Single replacements in a nanobody directed at DnaK

The target was a sequence from Pseudomonadota annotated as the molecular chaperone DnaK, possibly a single domain. The site combined a helical face, rich in arginine, with neighbouring loops that carry several cysteines.

Target sequence: MTVDLKPFRDRIEADLTRLEAAIEEIQRSAAPVTLDQSSVGRLSRMDALQQQAMAQGTLGRLRVSRRRLLAAIERIETGVFGRCCQCDDAIESDRLEADPGTVFCLECAAERGAGDGR

Starting nanobody: EVQLVESGGGLVQTGDSLRLSCAASGSIFSDDLTAWFRQAPGKQRELVARVAVKGTTYYADFAKVRFTISRDTAKQTVYLQMSSLRPEDTAVYYCAVVSDDLLYWGQGTQVTVSS

In silico complex, binder last:
């Protein structure tokens, strides 16, 4: 049974384009903080530093997502996309549509999450 | 970081057997899907066989009868036993692993089957 992979590849490429744009925008908003050192400026500086820290956290998550999607394309090109790494059953299409980077079927993901406490 | 090293390739004659090995750094094969691929000159890389974490195996049609994938988790090694080799099996054979949702490759080992 052959699964048509073109929709997944097209979706992943579109998601990568959006991720690249989001990463670039967040990099701009995470620019170094340059604020007045007065007491009022110090309070504004603390808010800006907190916002920069949150942006760096978001950037990290987006970069991990990009790496996962690039690996998913490579799995498509090599013919292993959509097979559960633990049991080798087909991964549910709803799971792949929600996250093309996923490598475990629902049952195996739950089993691994219970073991990890996640 | 995953590092994979294939070995066991070489020049053999039609009908011979050959065993390829793939050694991995760390504890990869107990928690990761492993596979063998091959790429003949001018062709796309194609799956030969894979083994899932729980031990379920899959073989491409050309490999089902003549090839066997196995692993030894104690040695961190996966094997491809090839028998009844044919000239069309000539290719670079690559070990691959899916670990942490990423795909890793070895550098490949050449298998050449003369008529």
């Amino acid at each position: 049974m052959t699964v048509d992979l073109k929709p997944f590849r097209d979706r992943i490429e579109a998601d990568l384009t959006r991720l690249e744009a989001a990463i670039e925008e967040i990099q701009r908003s995470a620019a170094p903080v340059t604020l007045d050192q007065s007491s009022v400026g110090r309070l504004s500086r603390m808010d800006a530093l907190q916002q920069q820290a949150m942006a760096q956290g978001t950037l990290g998550r987006l970069r991990v997502s990009r790496r996962r999607l690039l690996a998913a394309i490579e799995r498509i090109e090599t013919g292993v996309f959509g097979r559960c790494c633990q049991c080798d059953d087909a991964i549910e299409s709803d799971r792949l549509e929600a996250d093309p980077g996923t490598v475990f079927c629902l049952e195996c993901a739950a089993e691994r999450g219970a073991g990890d406490g996640r | 970081e995953v590092q994979l090293v294939e070995s066991g390739g070489g020049l053999v004659q039609t009908g011979d057997s050959l065993r390829l090995s793939c050694a991995a750094s760390g504890s990869i094969f107990s928690d990761d899907l492993t596979a063998w691929f091959r790429q003949a000159p001018g062709k796309q890389r194609e799956l030969v066989a894979r083994v899932a974490v729980k031990g379920t195996t899959y073989y491409a049609d050309f490999a089902k009868v003549r090839f066997t994938i196995s692993r030894d988790t104690a040695k961190q090694t996966v094997y491809l036993q090839m028998s009844s080799l044919r000239p069309e099996d000539t290719a670079v054979y690559y070990c691959a692993v899916v670990s942490d949702d990423l795909l890793y490759w070895g550098q490949g080992t050449q298998v050449t089957v003369s008529s």

All structures and effects reported here were computed by modelling the complex, and none was measured. Residues are numbered sequentially along each chain, without an antibody numbering scheme.

In the starting model, the binder's CDR1 and CDR2 met the target loop from R83 to D88, while CDR3 and part of the framework lay against the helix from R67 to T78. Each mutant was compared with the incumbent, the best design up to that point, and displaced it only if predicted to bind more tightly.

With S99->E in CDR3, the complex was predicted to be more loosely bound. The serine had made no stable contact with the target, and the mutant could not be placed with confidence, so the cause remained uncertain.

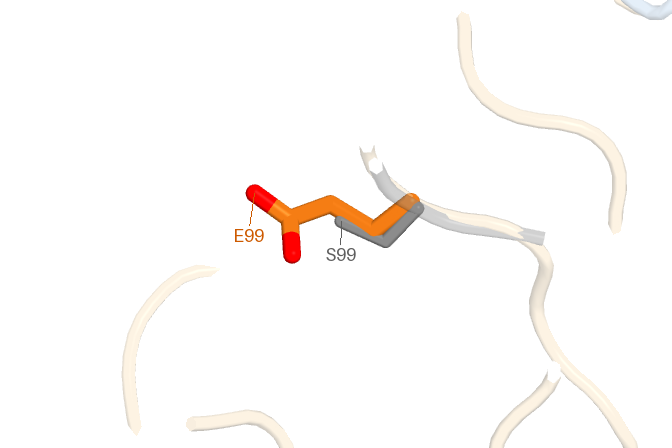
S99->E laid onto the earlier pose, with the old side chain gray and the new one orange; target residues, blue in the close-ups, are too distant to appear here. Dashes in these pictures mark polar contacts in a single prediction; the text follows the consensus of the predictions, so the two can differ.

For the D101->F mutant, also in CDR3, the predicted affinity improved, and it became the incumbent. The aspartate had formed a salt bridge with target R68. Phenylalanine gave this up but still packed against R68, kept the backbone hydrogen bond to target R75 and reached target V103. The added nonpolar contact probably outweighed the lost charge pair.

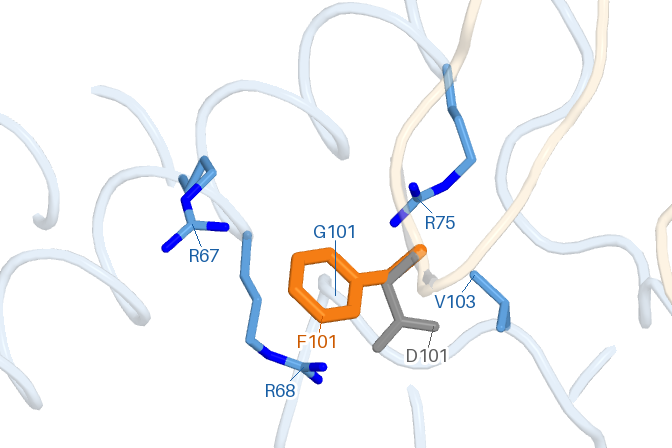
D101->F with target R67, R68, R75, G101 and V103.

The D100->E mutant was predicted to bind far more tightly than the incumbent, and the replacement was carried forward. The CDR3 aspartate had no lasting contact, whereas glutamate, one methylene longer, packed against target R68 and V103 and formed a salt bridge with R68.

The wider interface also shifted. Binder D31 paired with target R112, binder R50 packed against target D88, and binder T56 hydrogen-bonded to the backbone of target C87. Binder V98 and W105 lost their packing on target C85 and E74, respectively. The extra reach may have helped to reseat the nanobody.

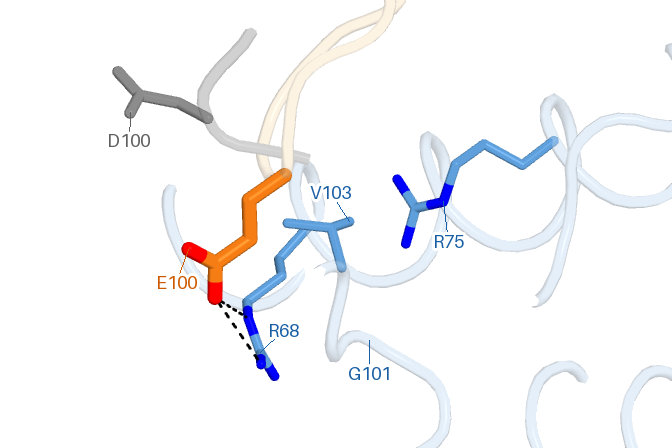
D100->E, with the old binder laid onto the new pose, beside target R68, R75, G101 and V103.

With V53->H in CDR2, the modelled complex seemed about as tightly bound as before. Both residues packed on target Q86 and formed backbone-to-backbone hydrogen bonds with target C85 and Q86. Such bonds need no particular side chain, which may explain the tolerance.

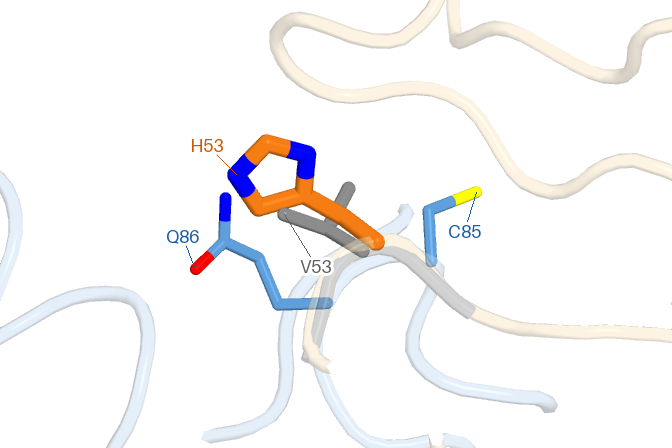
V53->H with target C85 and Q86.

For A52->L in CDR2, the predicted affinity declined sharply. The alanine had fitted against target Q86, C87 and D88, and no reliable pose emerged for the mutant. Leucine was probably too bulky for a position so close to the target loop.

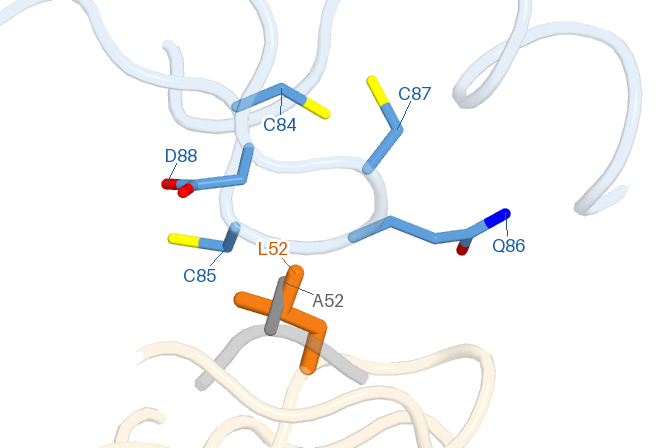
A52->L with the target loop from C84 to D88.

The L103->R mutant, in CDR3, was expected to bind less tightly than the incumbent. Leucine had packed on target A71 and E74. Arginine kept the E74 contact and added a salt bridge to it, but lost A71. An exposed charge pair, which competes with water, may have been a poor exchange for nonpolar packing.

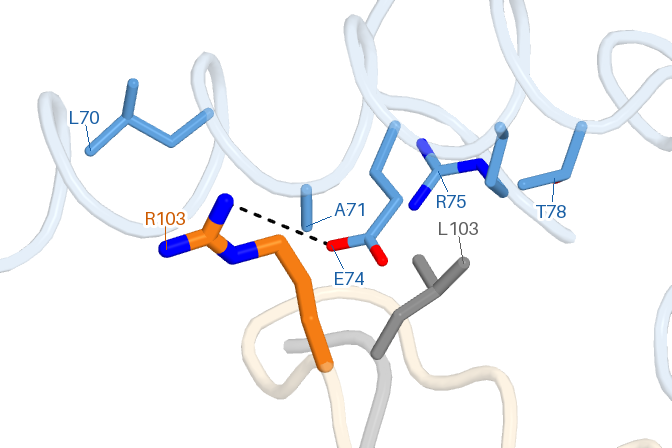
L103->R with target L70, A71, E74, R75 and T78.

With L33->Y in CDR1, the complex was modelled as more loosely bound. Leucine had rested on target C85, and tyrosine touched both C84 and C85. The broader contact did not account for the decline, although the large ring may have fitted poorly against the loop.

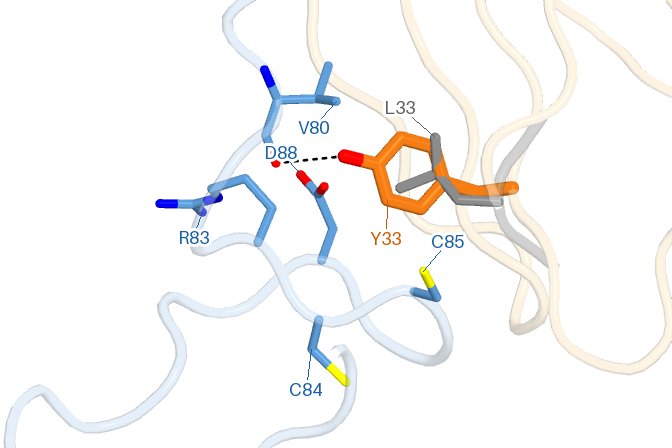
L33->Y with target V80, R83, C84, C85 and D88.

For S99->Y in CDR3, the computed affinity fell steeply. In this incumbent, the backbone of S99 hydrogen-bonded to target R75. Tyrosine held no steady contact, and that bond passed to binder F101. Binder F101 and V98 gained packing on target V103 and C85, respectively, but the contacts that binder D31, R50 and T56 had acquired with D100->E disappeared. The bulky residue appeared to push the interface back toward its earlier arrangement.

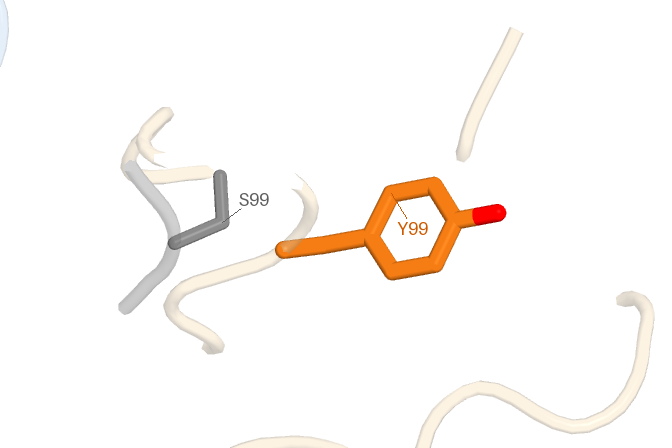
S99->Y, with no target residue near enough to be drawn.

The L33->V mutant, in CDR1, was predicted to bind less tightly than the incumbent. Valine still packed on target C85, but binder R50 lost its packing on target D88, binder V53 its backbone bond with target Q86, and binder V98 its contact with target V80. Since a larger and a smaller residue both fared worse, leucine probably offered a suitable size and shape.

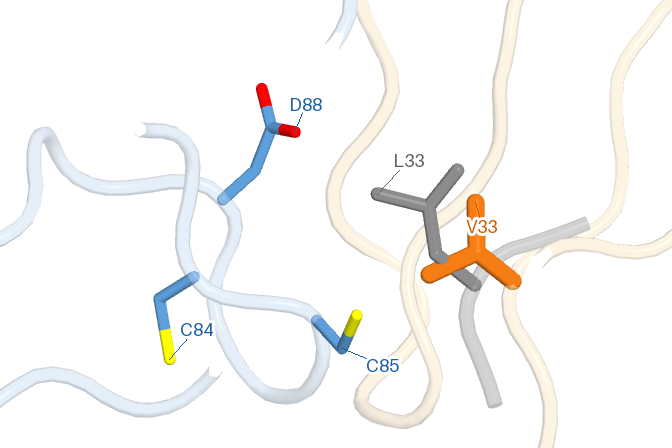
L33->V with target C84, C85 and D88.

With V53->I in CDR2, the predicted binding was essentially unchanged. Isoleucine packed on target C85 as well as Q86, but kept the backbone pairing only with C85, and binder R50 no longer packed on target D88. The gain and losses may have offset each other.

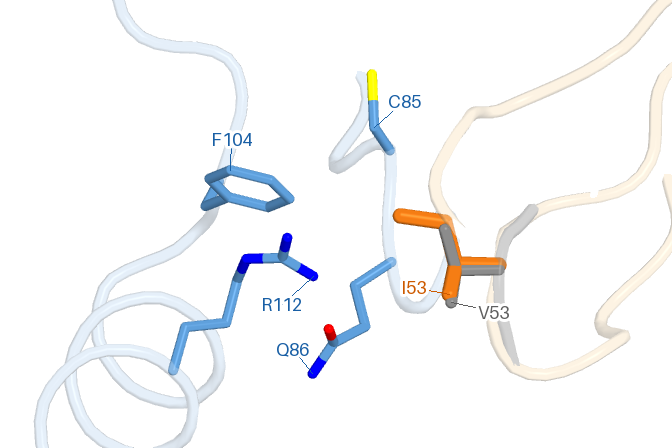
V53->I with target C85, Q86, F104 and R112.

For K54->S in CDR2, the predicted affinity held steady. Lysine had packed on target Q86 and formed a salt bridge with target E111. Serine lost both, but kept the backbone pairing with Q86 and added a side-chain hydrogen bond to that residue's backbone. Binder R50 also lost its packing on target D88, and binder T56 its bond to target C87. The E111 salt bridge therefore seemed dispensable, perhaps because the new bond compensated.

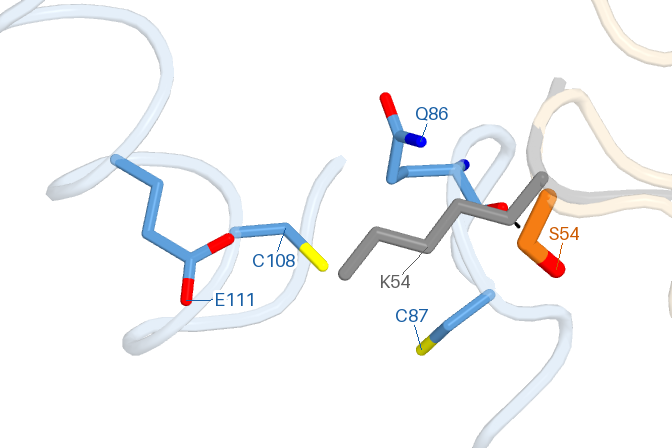
K54->S with target Q86, C87, C108 and E111.

The E100->N mutant, in CDR3, was predicted to bind far less tightly than the incumbent. Asparagine retained none of the glutamate's contacts with target R68 and V103. Binder V98 moved from target R75 and V80 to C85, and binder R50 lost its packing on target D88. New packing by binder F101 on target V103 and binder W105 on target E74 did not compensate. Asparagine is both shorter and uncharged, so this mutant alone could not separate the two effects.

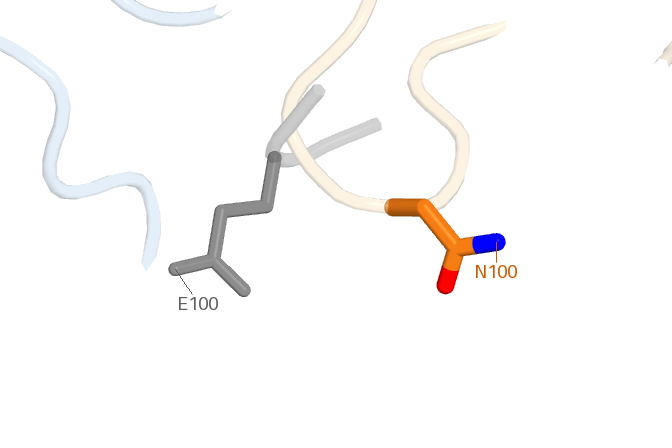
E100->N, with the old binder laid onto the new pose and no target residue near enough to be drawn.

With E100->Q, the modelled complex seemed about as tightly bound as the incumbent. Glutamine still packed on target V103 and engaged target R68 through a hydrogen bond in place of the salt bridge. Aspartate and asparagine had both fared far worse than glutamate, so length appeared to matter more than charge at this CDR3 position.

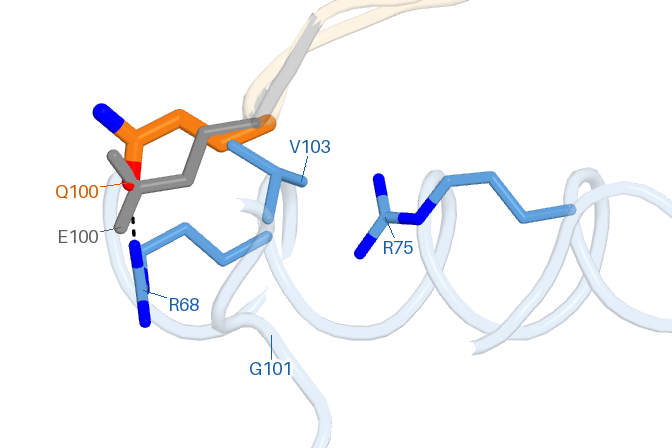
E100->Q with target R68, R75, G101 and V103.

For S99->L in CDR3, the predicted affinity dropped markedly. As with tyrosine, the position lost contact with the target, and the backbone bond to target R75 passed to binder F101. Binder V98 again left target R75 and V80 for C85, and binder R50 lost its packing on target D88. Charged, aromatic and aliphatic replacements had all fared worse, suggesting that the small serine supports the loop's shape.

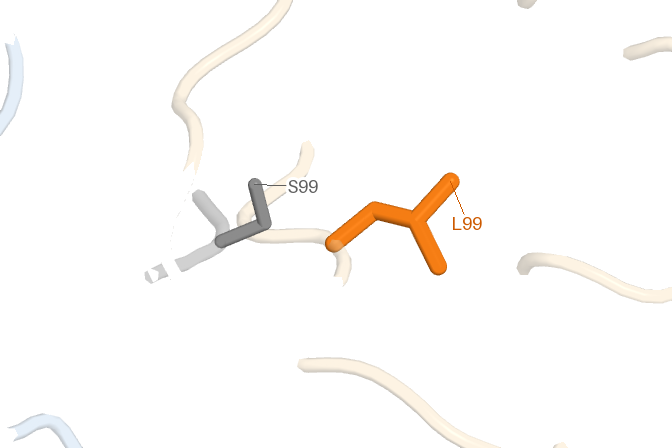
S99->L, with no target residue near enough to be drawn.

The L102->S mutant, in CDR3, was predicted to bind more tightly and became the incumbent. Leucine had only grazed target R67 and A71, and serine only brushed A71, so the contacts did not explain the gain. A small polar residue may simply suit a position that buries little surface.

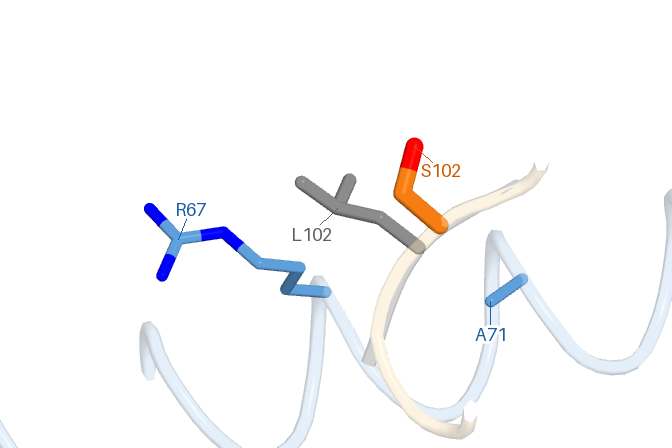
L102->S with target R67 and A71.

With L103->I in CDR3, the complex was computed to be about as tightly bound as before. Leucine packed on target E74 in this incumbent, and isoleucine touched both E74 and R75. Unlike arginine, it preserved the size and nonpolar character of leucine, which probably sufficed against this helix.

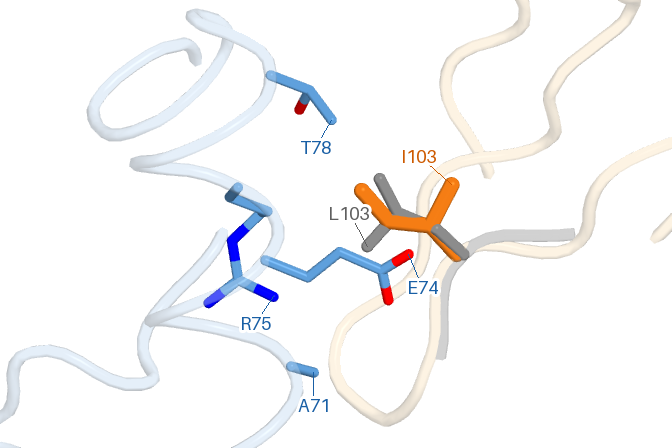
L103->I with target A71, E74, R75 and T78.

For R50->G in CDR2, the predicted affinity declined greatly. Arginine had packed on target R83 and D88 and formed a salt bridge with D88, despite the nearby positive charge of R83. Glycine made no stable contact. Binder Y58 took up packing on both target residues without rescuing the loss, and binder A52 lost contact with target Q86. The arginine probably anchored this side of the interface, although its charge and bulk were not tested separately.

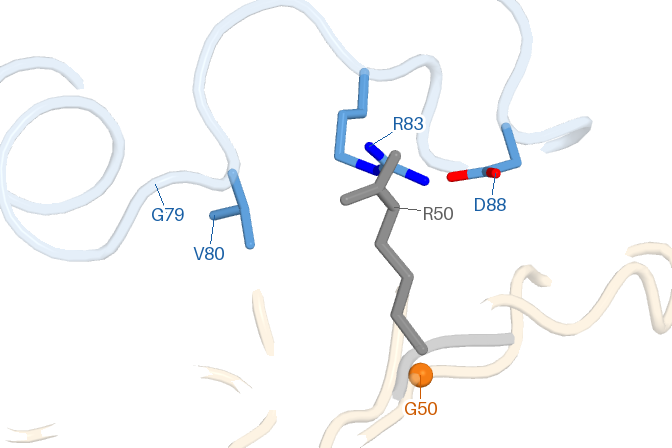
R50->G with target G79, V80, R83 and D88.

The best design overall carried D100->E + D101->F + L102->S. It was predicted to bind far more tightly than the starting nanobody, and its interface was modelled with confidence.

Final nanobody: EVQLVESGGGLVQTGDSLRLSCAASGSIFSDDLTAWFRQAPGKQRELVARVAVKGTTYYADFAKVRFTISRDTAKQTVYLQMSSLRPEDTAVYYCAVVSEFSLYWGQGTQVTVSS

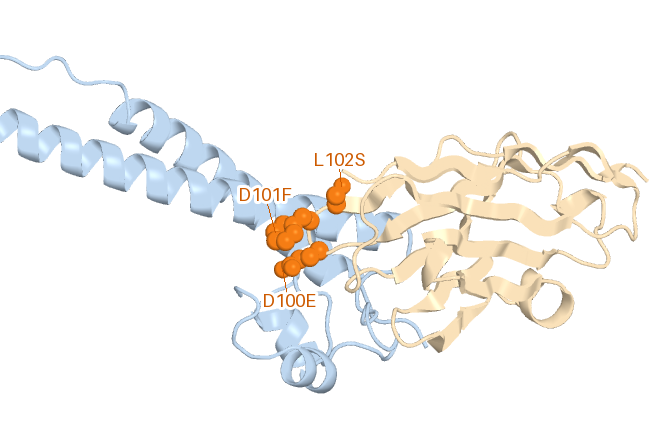
The final complex, with the target pale blue, the binder pale orange and the side chains that differ from the start as orange spheres.

Along the target helix, the predictions favored a CDR3 with a small serine at 99 and a long polar residue, glutamate or glutamine, at 100 to reach target R68 and V103. They also favored phenylalanine at 101 against target R67 and R68, serine over leucine at 102, and leucine or isoleucine at 103 against target E74. Binder F37, V98 and W105 packed on this side too, and binder D31 paired with target R112, but none of these was varied.

At the target loop, the predictions favored leucine at binder position 33 against target C85, arginine at 50 against target D88, and a small alanine at 52. Positions 53 and 54 paired with the loop through their backbones and tolerated the side chains tried. They argued against bulk at 52 or 99, a shorter side chain at 100, tyrosine or valine at 33, arginine at 103, and removal of the side chain at 50.